# Side-chain swaps in a minibinder against a flavin reductase

The target is an NADH-dependent flavin reductase from Gemmatimonadota, and the sequence used may be a single domain of it. Its site combines a partly hydrophobic helix with neighbouring strands and loops that carry both acidic and basic side chains.

Target sequence: MTRPIQATIRTRDDDDGEAGEVRASDFREAVARWASGVAVLAARDGDEVEAITLTAFTPLSASPPLVLACVGNEAAVLYVLEEAGSFTLNLLAADDRRVASDFAQRMPVSPGRFTEGDPVLRGAIVSLVCDVWETHPGGDHRVVIGRVRRIVTGEEADPLLYYHREYRALAAPR

Starting design, an 80-residue minibinder: MLSFEELLELFKNGKISFEEMVRYMKENGPEEYLEAVKRFLEMLERKAEENGDLSEVDKTKYRYSKYAAHVLERHRKERQ

Every structure and every effect on binding described here is computed, not measured.

In the starting design, helix 4 of the binder lays Y67 against target E50, A76, Y79 and V80. Along the same helix, R63 pairs with target E50, K66 with E48, R74 with E82 and E78 with R142. Binder helix 2 gathers around target E74, while binder F11 and Y64 touch target P108. Each design is compared with the working design, the best one up to that point.

## E19D

E19D comes first: predicted binding holds. On binder helix 2, E19 rests against target E74, A75 and R106 and forms a salt bridge with R106. Aspartate, shorter by a methylene, gives up A75 but keeps the rest. Either acid can reach the arginine in this pose, which probably explains the tie. The working design keeps E19.

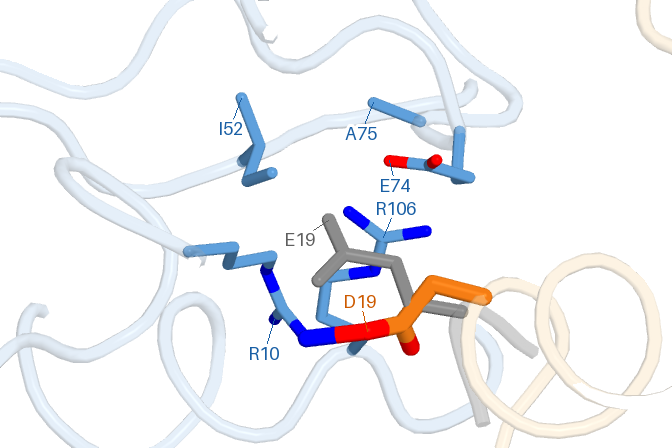
Close-up of E19D, with the old side chain in gray, the new one in orange, and target residues including E74, A75 and R106 in blue. Only one of the repeated predictions is pictured each time, with dashes for its possible hydrogen bonds; only those that persist from model to model count as bonds in the text.

## V71F

Where V71F is made, the binder's predicted affinity climbs. V71, on helix 4, touches only target E74. Phenylalanine keeps that contact and extends to A75, L78 and Y79, so the likely gain is a nonpolar patch that valine is too small to cover.

The pose also shifts. Binder E19 loses its contact and salt bridge with target R106, and binder R74 no longer leans on target R142. The new packing appears to outweigh these losses, and F71 enters the working design.

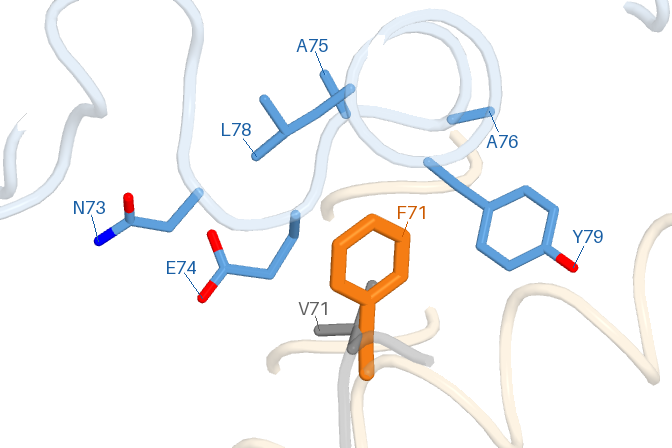
V71F among target residues E74, A75, L78 and Y79.

## N51Q

The computed verdict on N51Q: binding is steady. Position 51 lies on binder helix 3, where neither amide makes a lasting contact with the target. A hydrogen bond appears elsewhere, between binder Y67 and target E48, without a clear benefit. N51 stays.

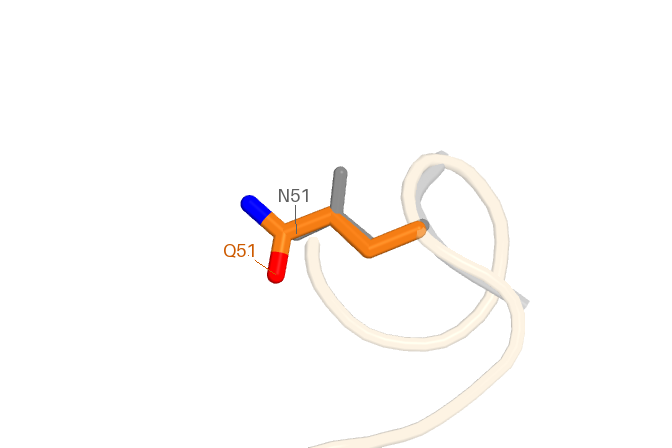
N51Q, with no target residue near enough to be drawn.

## H70F

For H70F, the prediction is that binding holds. H70 on binder helix 4 lies against target Y79, and phenylalanine does the same, suggesting that either flat ring serves. Elsewhere, binder E19 regains its contact and salt bridge with target R106 and binder F71 reaches target N73, while binder F18 loses target E74. These rearrangements bring no net advantage, and H70 is kept.

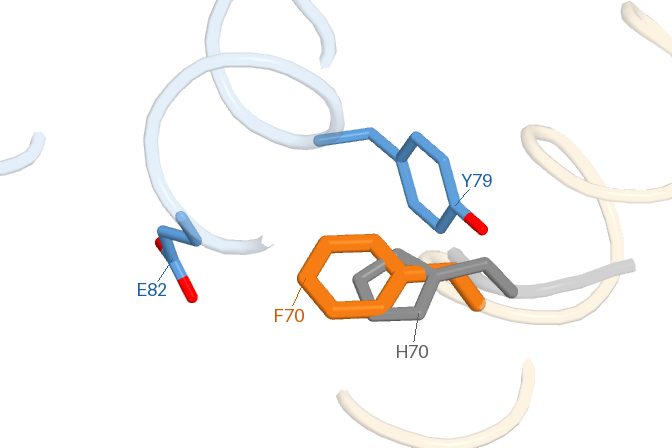
H70F beside target Y79 and E82.

## S17Y

With S17Y in place, modelled affinity is preserved. S17 sits in the binder loop just before helix 2 and touches target R106. The much larger tyrosine meets target Q105 instead. This looks like an even trade between neighbouring polar residues, and the working design retains serine.

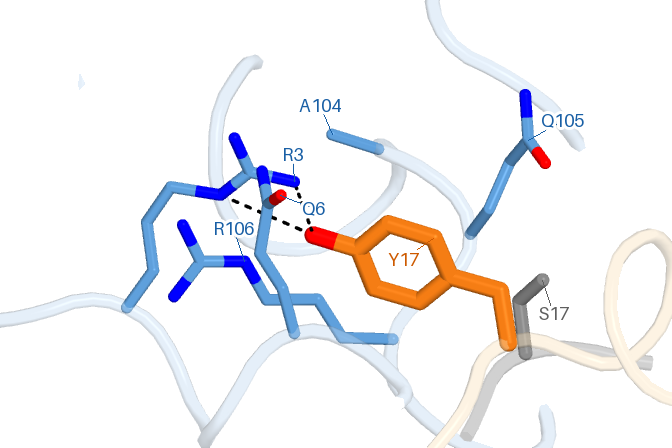
S17Y with target A104, Q105 and R106.

## K12A

Predicted binding with K12A in the binder: steady. K12 on helix 1 only grazes target M107 and P108, and alanine has no persistent contact at all. Removing both the charge and most of the side chain costs nothing evident, so the lysine probably contributes little to the interface. The swap is not carried forward.

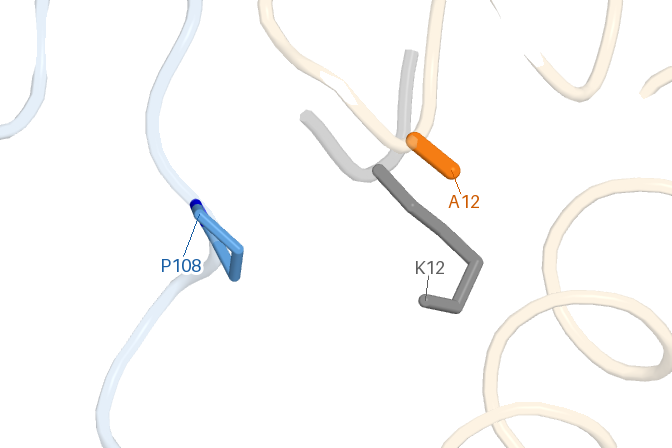
K12A near target P108.

## F71D

F71D is next: predicted binding becomes far worse. The binder loses the ring's packing against target E74, A75, L78 and Y79, and places a negative charge close to E74. A new contact between binder F18 and target A75 does not compensate.

Phenylalanine thus outranks both valine and aspartate here. A plausible reading is that the position rewards nonpolar coverage, which valine supplies poorly and aspartate replaces with charge repulsion. F71 remains.

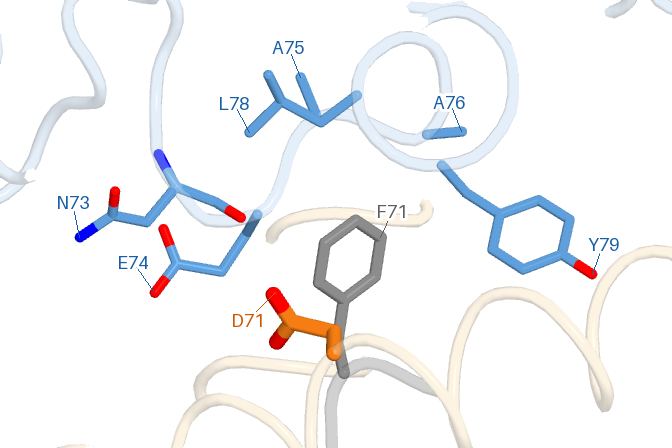
F71D with target E74, A75, L78 and Y79 around it.

## K15T

Where K15T is made, affinity is expected to stay about the same. K15, in the binder loop after helix 1, brushes target T8 and R106, and threonine keeps just a faint touch on R106. The hydrogen bond from binder Y67 to target E48 appears again, still without a clear gain. Position 15 seems peripheral, and lysine stays.

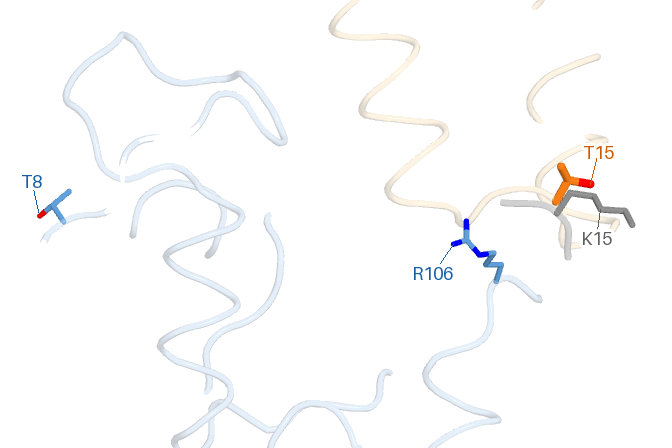
K15T alongside target T8 and R106.

## E19W

The modelled verdict on E19W: binding is worse. In the working design, binder E19 contacts target E74 and A75. Tryptophan, for all its size, touches only E74. It also removes a negative charge from the neighbourhood of target R106. Either loss could matter, and the large ring evidently finds no new surface to offset them. The swap is dropped.

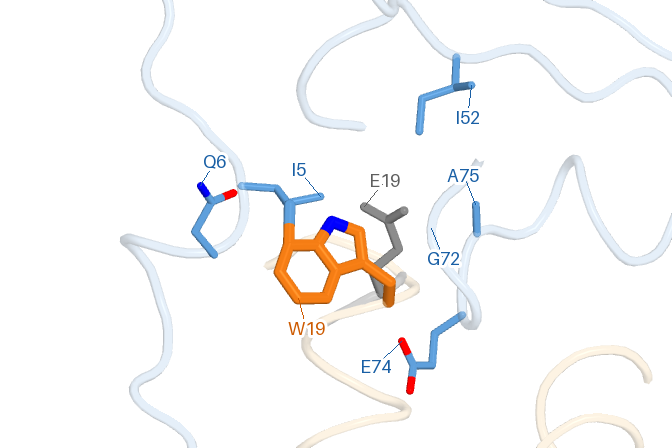
E19W with target I52, G72, E74 and A75.

## R23E

For R23E, the computed consequence is that binding worsens. R23 on binder helix 2 lies against target T11 and E74 and forms a salt bridge with E74. Glutamate loses these contacts and sets its own carboxylate near that of E74. Turning an attraction into a repulsion is the likely cause, and R23 is retained.

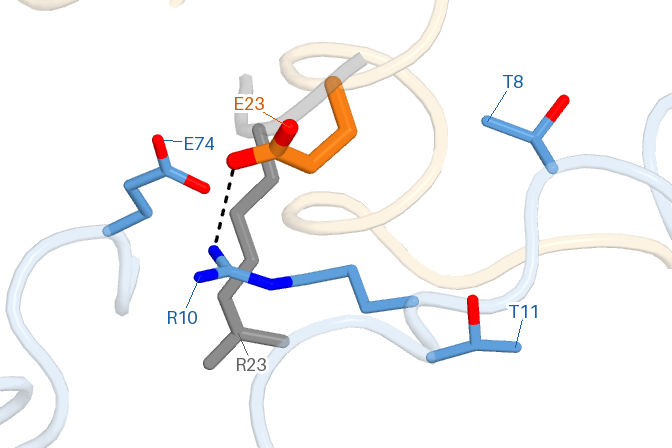
R23E near target R10, T11 and E74.

## E27Q

With E27Q made, predicted affinity is preserved. E27, further along binder helix 2, touches target R12 and hydrogen-bonds to its backbone. Glutamine holds no stable contact, so the contacts alone would suggest a loss and do not explain the tie. The interaction with this target loop may simply be worth little. E27 stays.

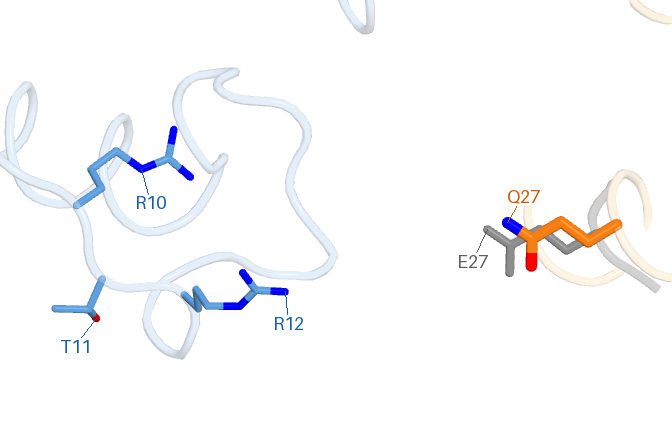
E27Q beside target R10, T11 and R12.

## E19K

Computed binding with E19K in the binder: far worse. Lysine still touches target E74 but loses A75, and the salt bridge from binder R23 to target E74 disappears.

A positive charge next to E74 might look attractive, yet the lysine forms no salt bridge with it. Position 19 lies a helical turn from binder R23 and near target R106, so a cation there may crowd other positive charges and unsettle the existing pair. That would fit the milder penalty for neutral tryptophan. The working design is unchanged.

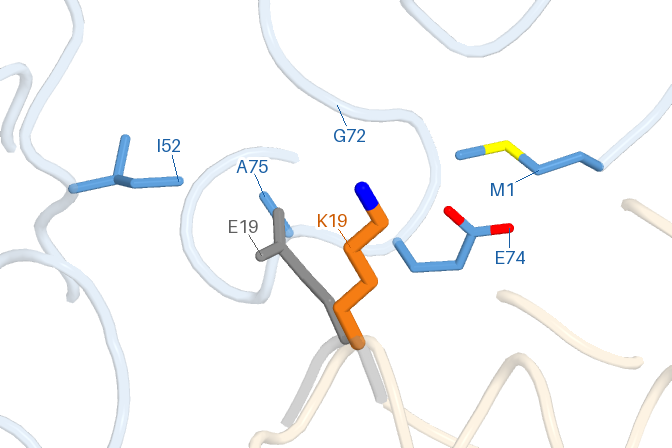
E19K among target I52, G72, E74 and A75.

## R63H, Y67Q and E78R

R63H, Y67Q and E78R are made together: predicted binding worsens sharply. All lie on binder helix 4. Beforehand, R63 touches target E48 and pairs with E50. Y67 hydrogen-bonds to target E50 and nestles against it and A76, Y79 and V80, while E78 pairs with target R142.

The variant cannot be placed reliably on the target, so its contacts are unknown. On chemical grounds, histidine is shorter than arginine and mostly neutral, glutamine lacks the aromatic surface, and arginine at 78 would face another arginine. Any of these could hurt, and the loss cannot be assigned to one. None is kept.

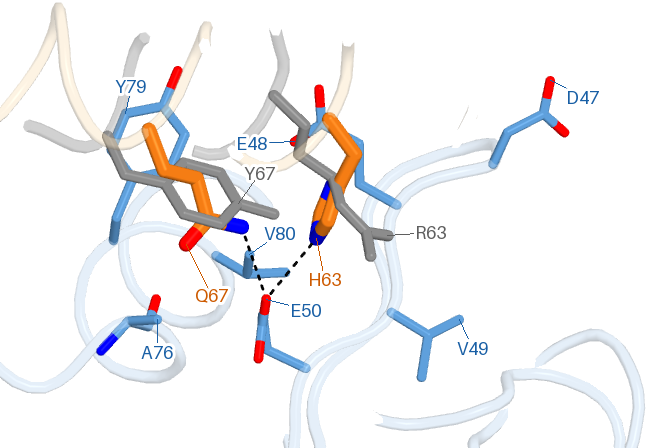
Y67Q and R63H with target E48, E50, A76, Y79 and V80.

## E19D, L34A and R76I

Where E19D, L34A and R76I are combined, modelled affinity climbs. Binder D19 keeps target E74, lets go of A75 and forms the salt bridge with R106 that E19 lacks in the working design. Binder positions 34, on helix 3, and 76, on helix 4, have no sustained target contact before or after. Elsewhere, binder K26 settles against target E74 and binder Y67 hydrogen-bonds to target E48.

The contacts point toward D19, but this design alone cannot separate the swaps. All three pass into the working design.

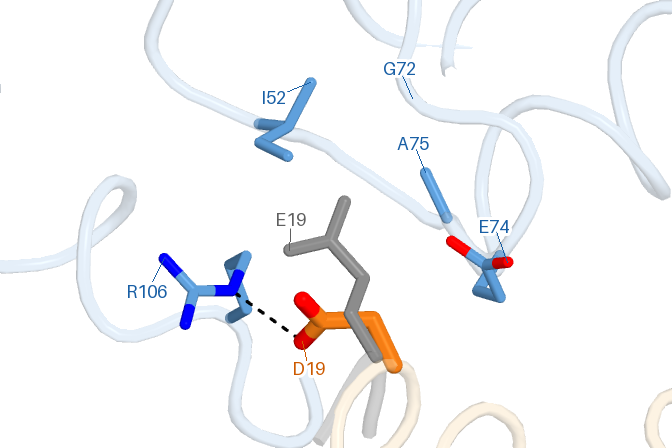
E19D with target E74, A75 and R106.

## D19E

The predicted verdict on D19E: binding is worse. Glutamate returns to touching target E74 and A75, and the salt bridge to R106 is lost. Because binder A34 and I76 are still present, this reversal isolates position 19 and shows that aspartate matters in this setting. It leaves open whether the other two swaps add anything.

The acids tie in the starting design, where both reach R106. After the shift that accompanies F71, the shorter one seems better placed for that pairing. The bridge may not be the whole reason, since the H70F design restores it with no net gain. D19 stays.

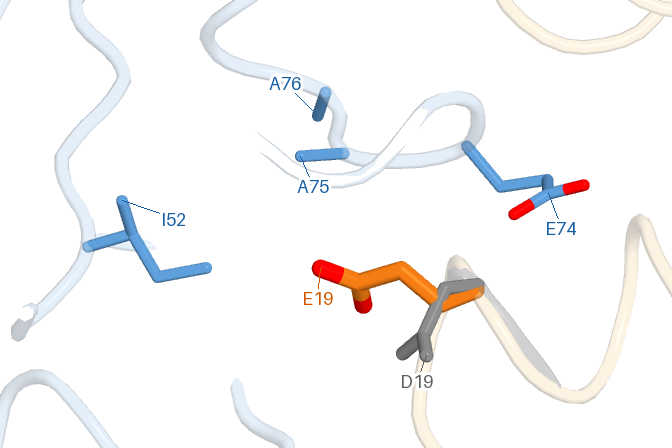
D19E, with the old binder laid onto the new pose, near target I52, E74, A75 and A76.

## T60F

For T60F, the prediction is that binding improves. T60 on binder helix 4 has no regular contact with the target, whereas phenylalanine reaches target P108, which binder F11 and Y64 also touch. Aromatic faces sit well against proline rings, so fuller burial of P108 is the likely benefit. Binder R23 now lies close to the like-charged target R106, but the balance is still favorable. F60 joins the working design.

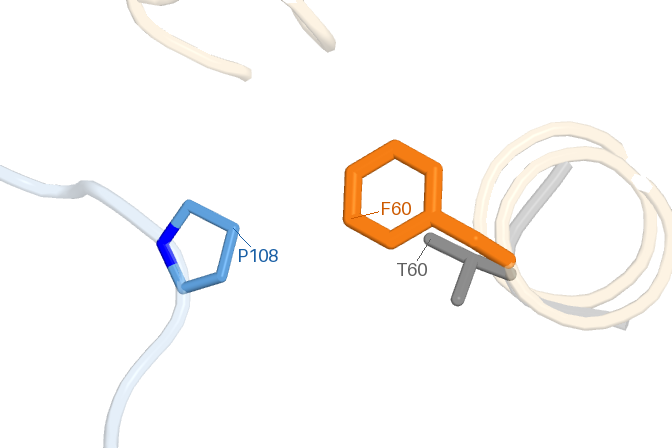
T60F beside target P108, with the old binder superposed on the new pose.

## The final design

The best design overall carries E19D, L34A, T60F, V71F and R76I. Its predicted binding is far better than that of the start, and its interface is modelled with confidence.

Final sequence: MLSFEELLELFKNGKISFDEMVRYMKENGPEEYAEAVKRFLEMLERKAEENGDLSEVDKFKYRYSKYAAHFLERHIKERQ

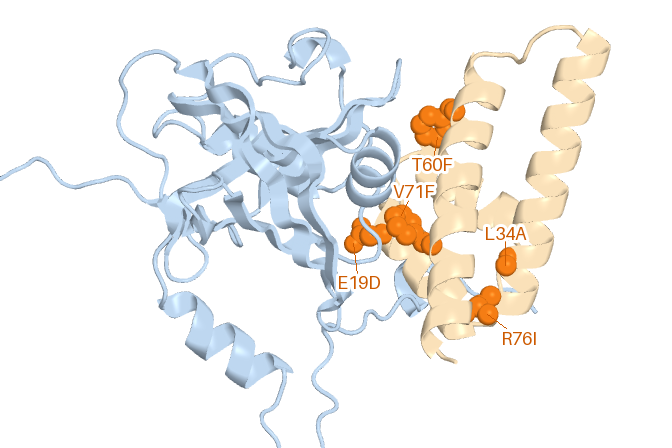
The whole final complex, with the target in pale blue, the binder in pale orange and the side chains that differ from the start as orange spheres.

## What this target wants from a binder

The predictions favor aromatic rings where the target offers nonpolar surface: binder F71 over target A75, L78 and Y79, and binder F60 alongside F11 and Y64 at target P108. At binder position 70, histidine and phenylalanine serve about equally.

Around target E74 and R106, they favor a short acid at binder position 19 and arginine at 23. Binder F18, V22 and K26 also contact E74, though they are untested. On helix 4, R63, Y67 and E78 are best kept as a group, their individual shares being unknown. Binder K66 and R74, also untested, supply positive partners for target E48 and E82.

The swaps tried at binder positions 12, 15, 17, 27 and 51 make little difference. The predictions argue against an acid at 23 or 71, where it faces target E74, and against tryptophan or, above all, lysine at 19.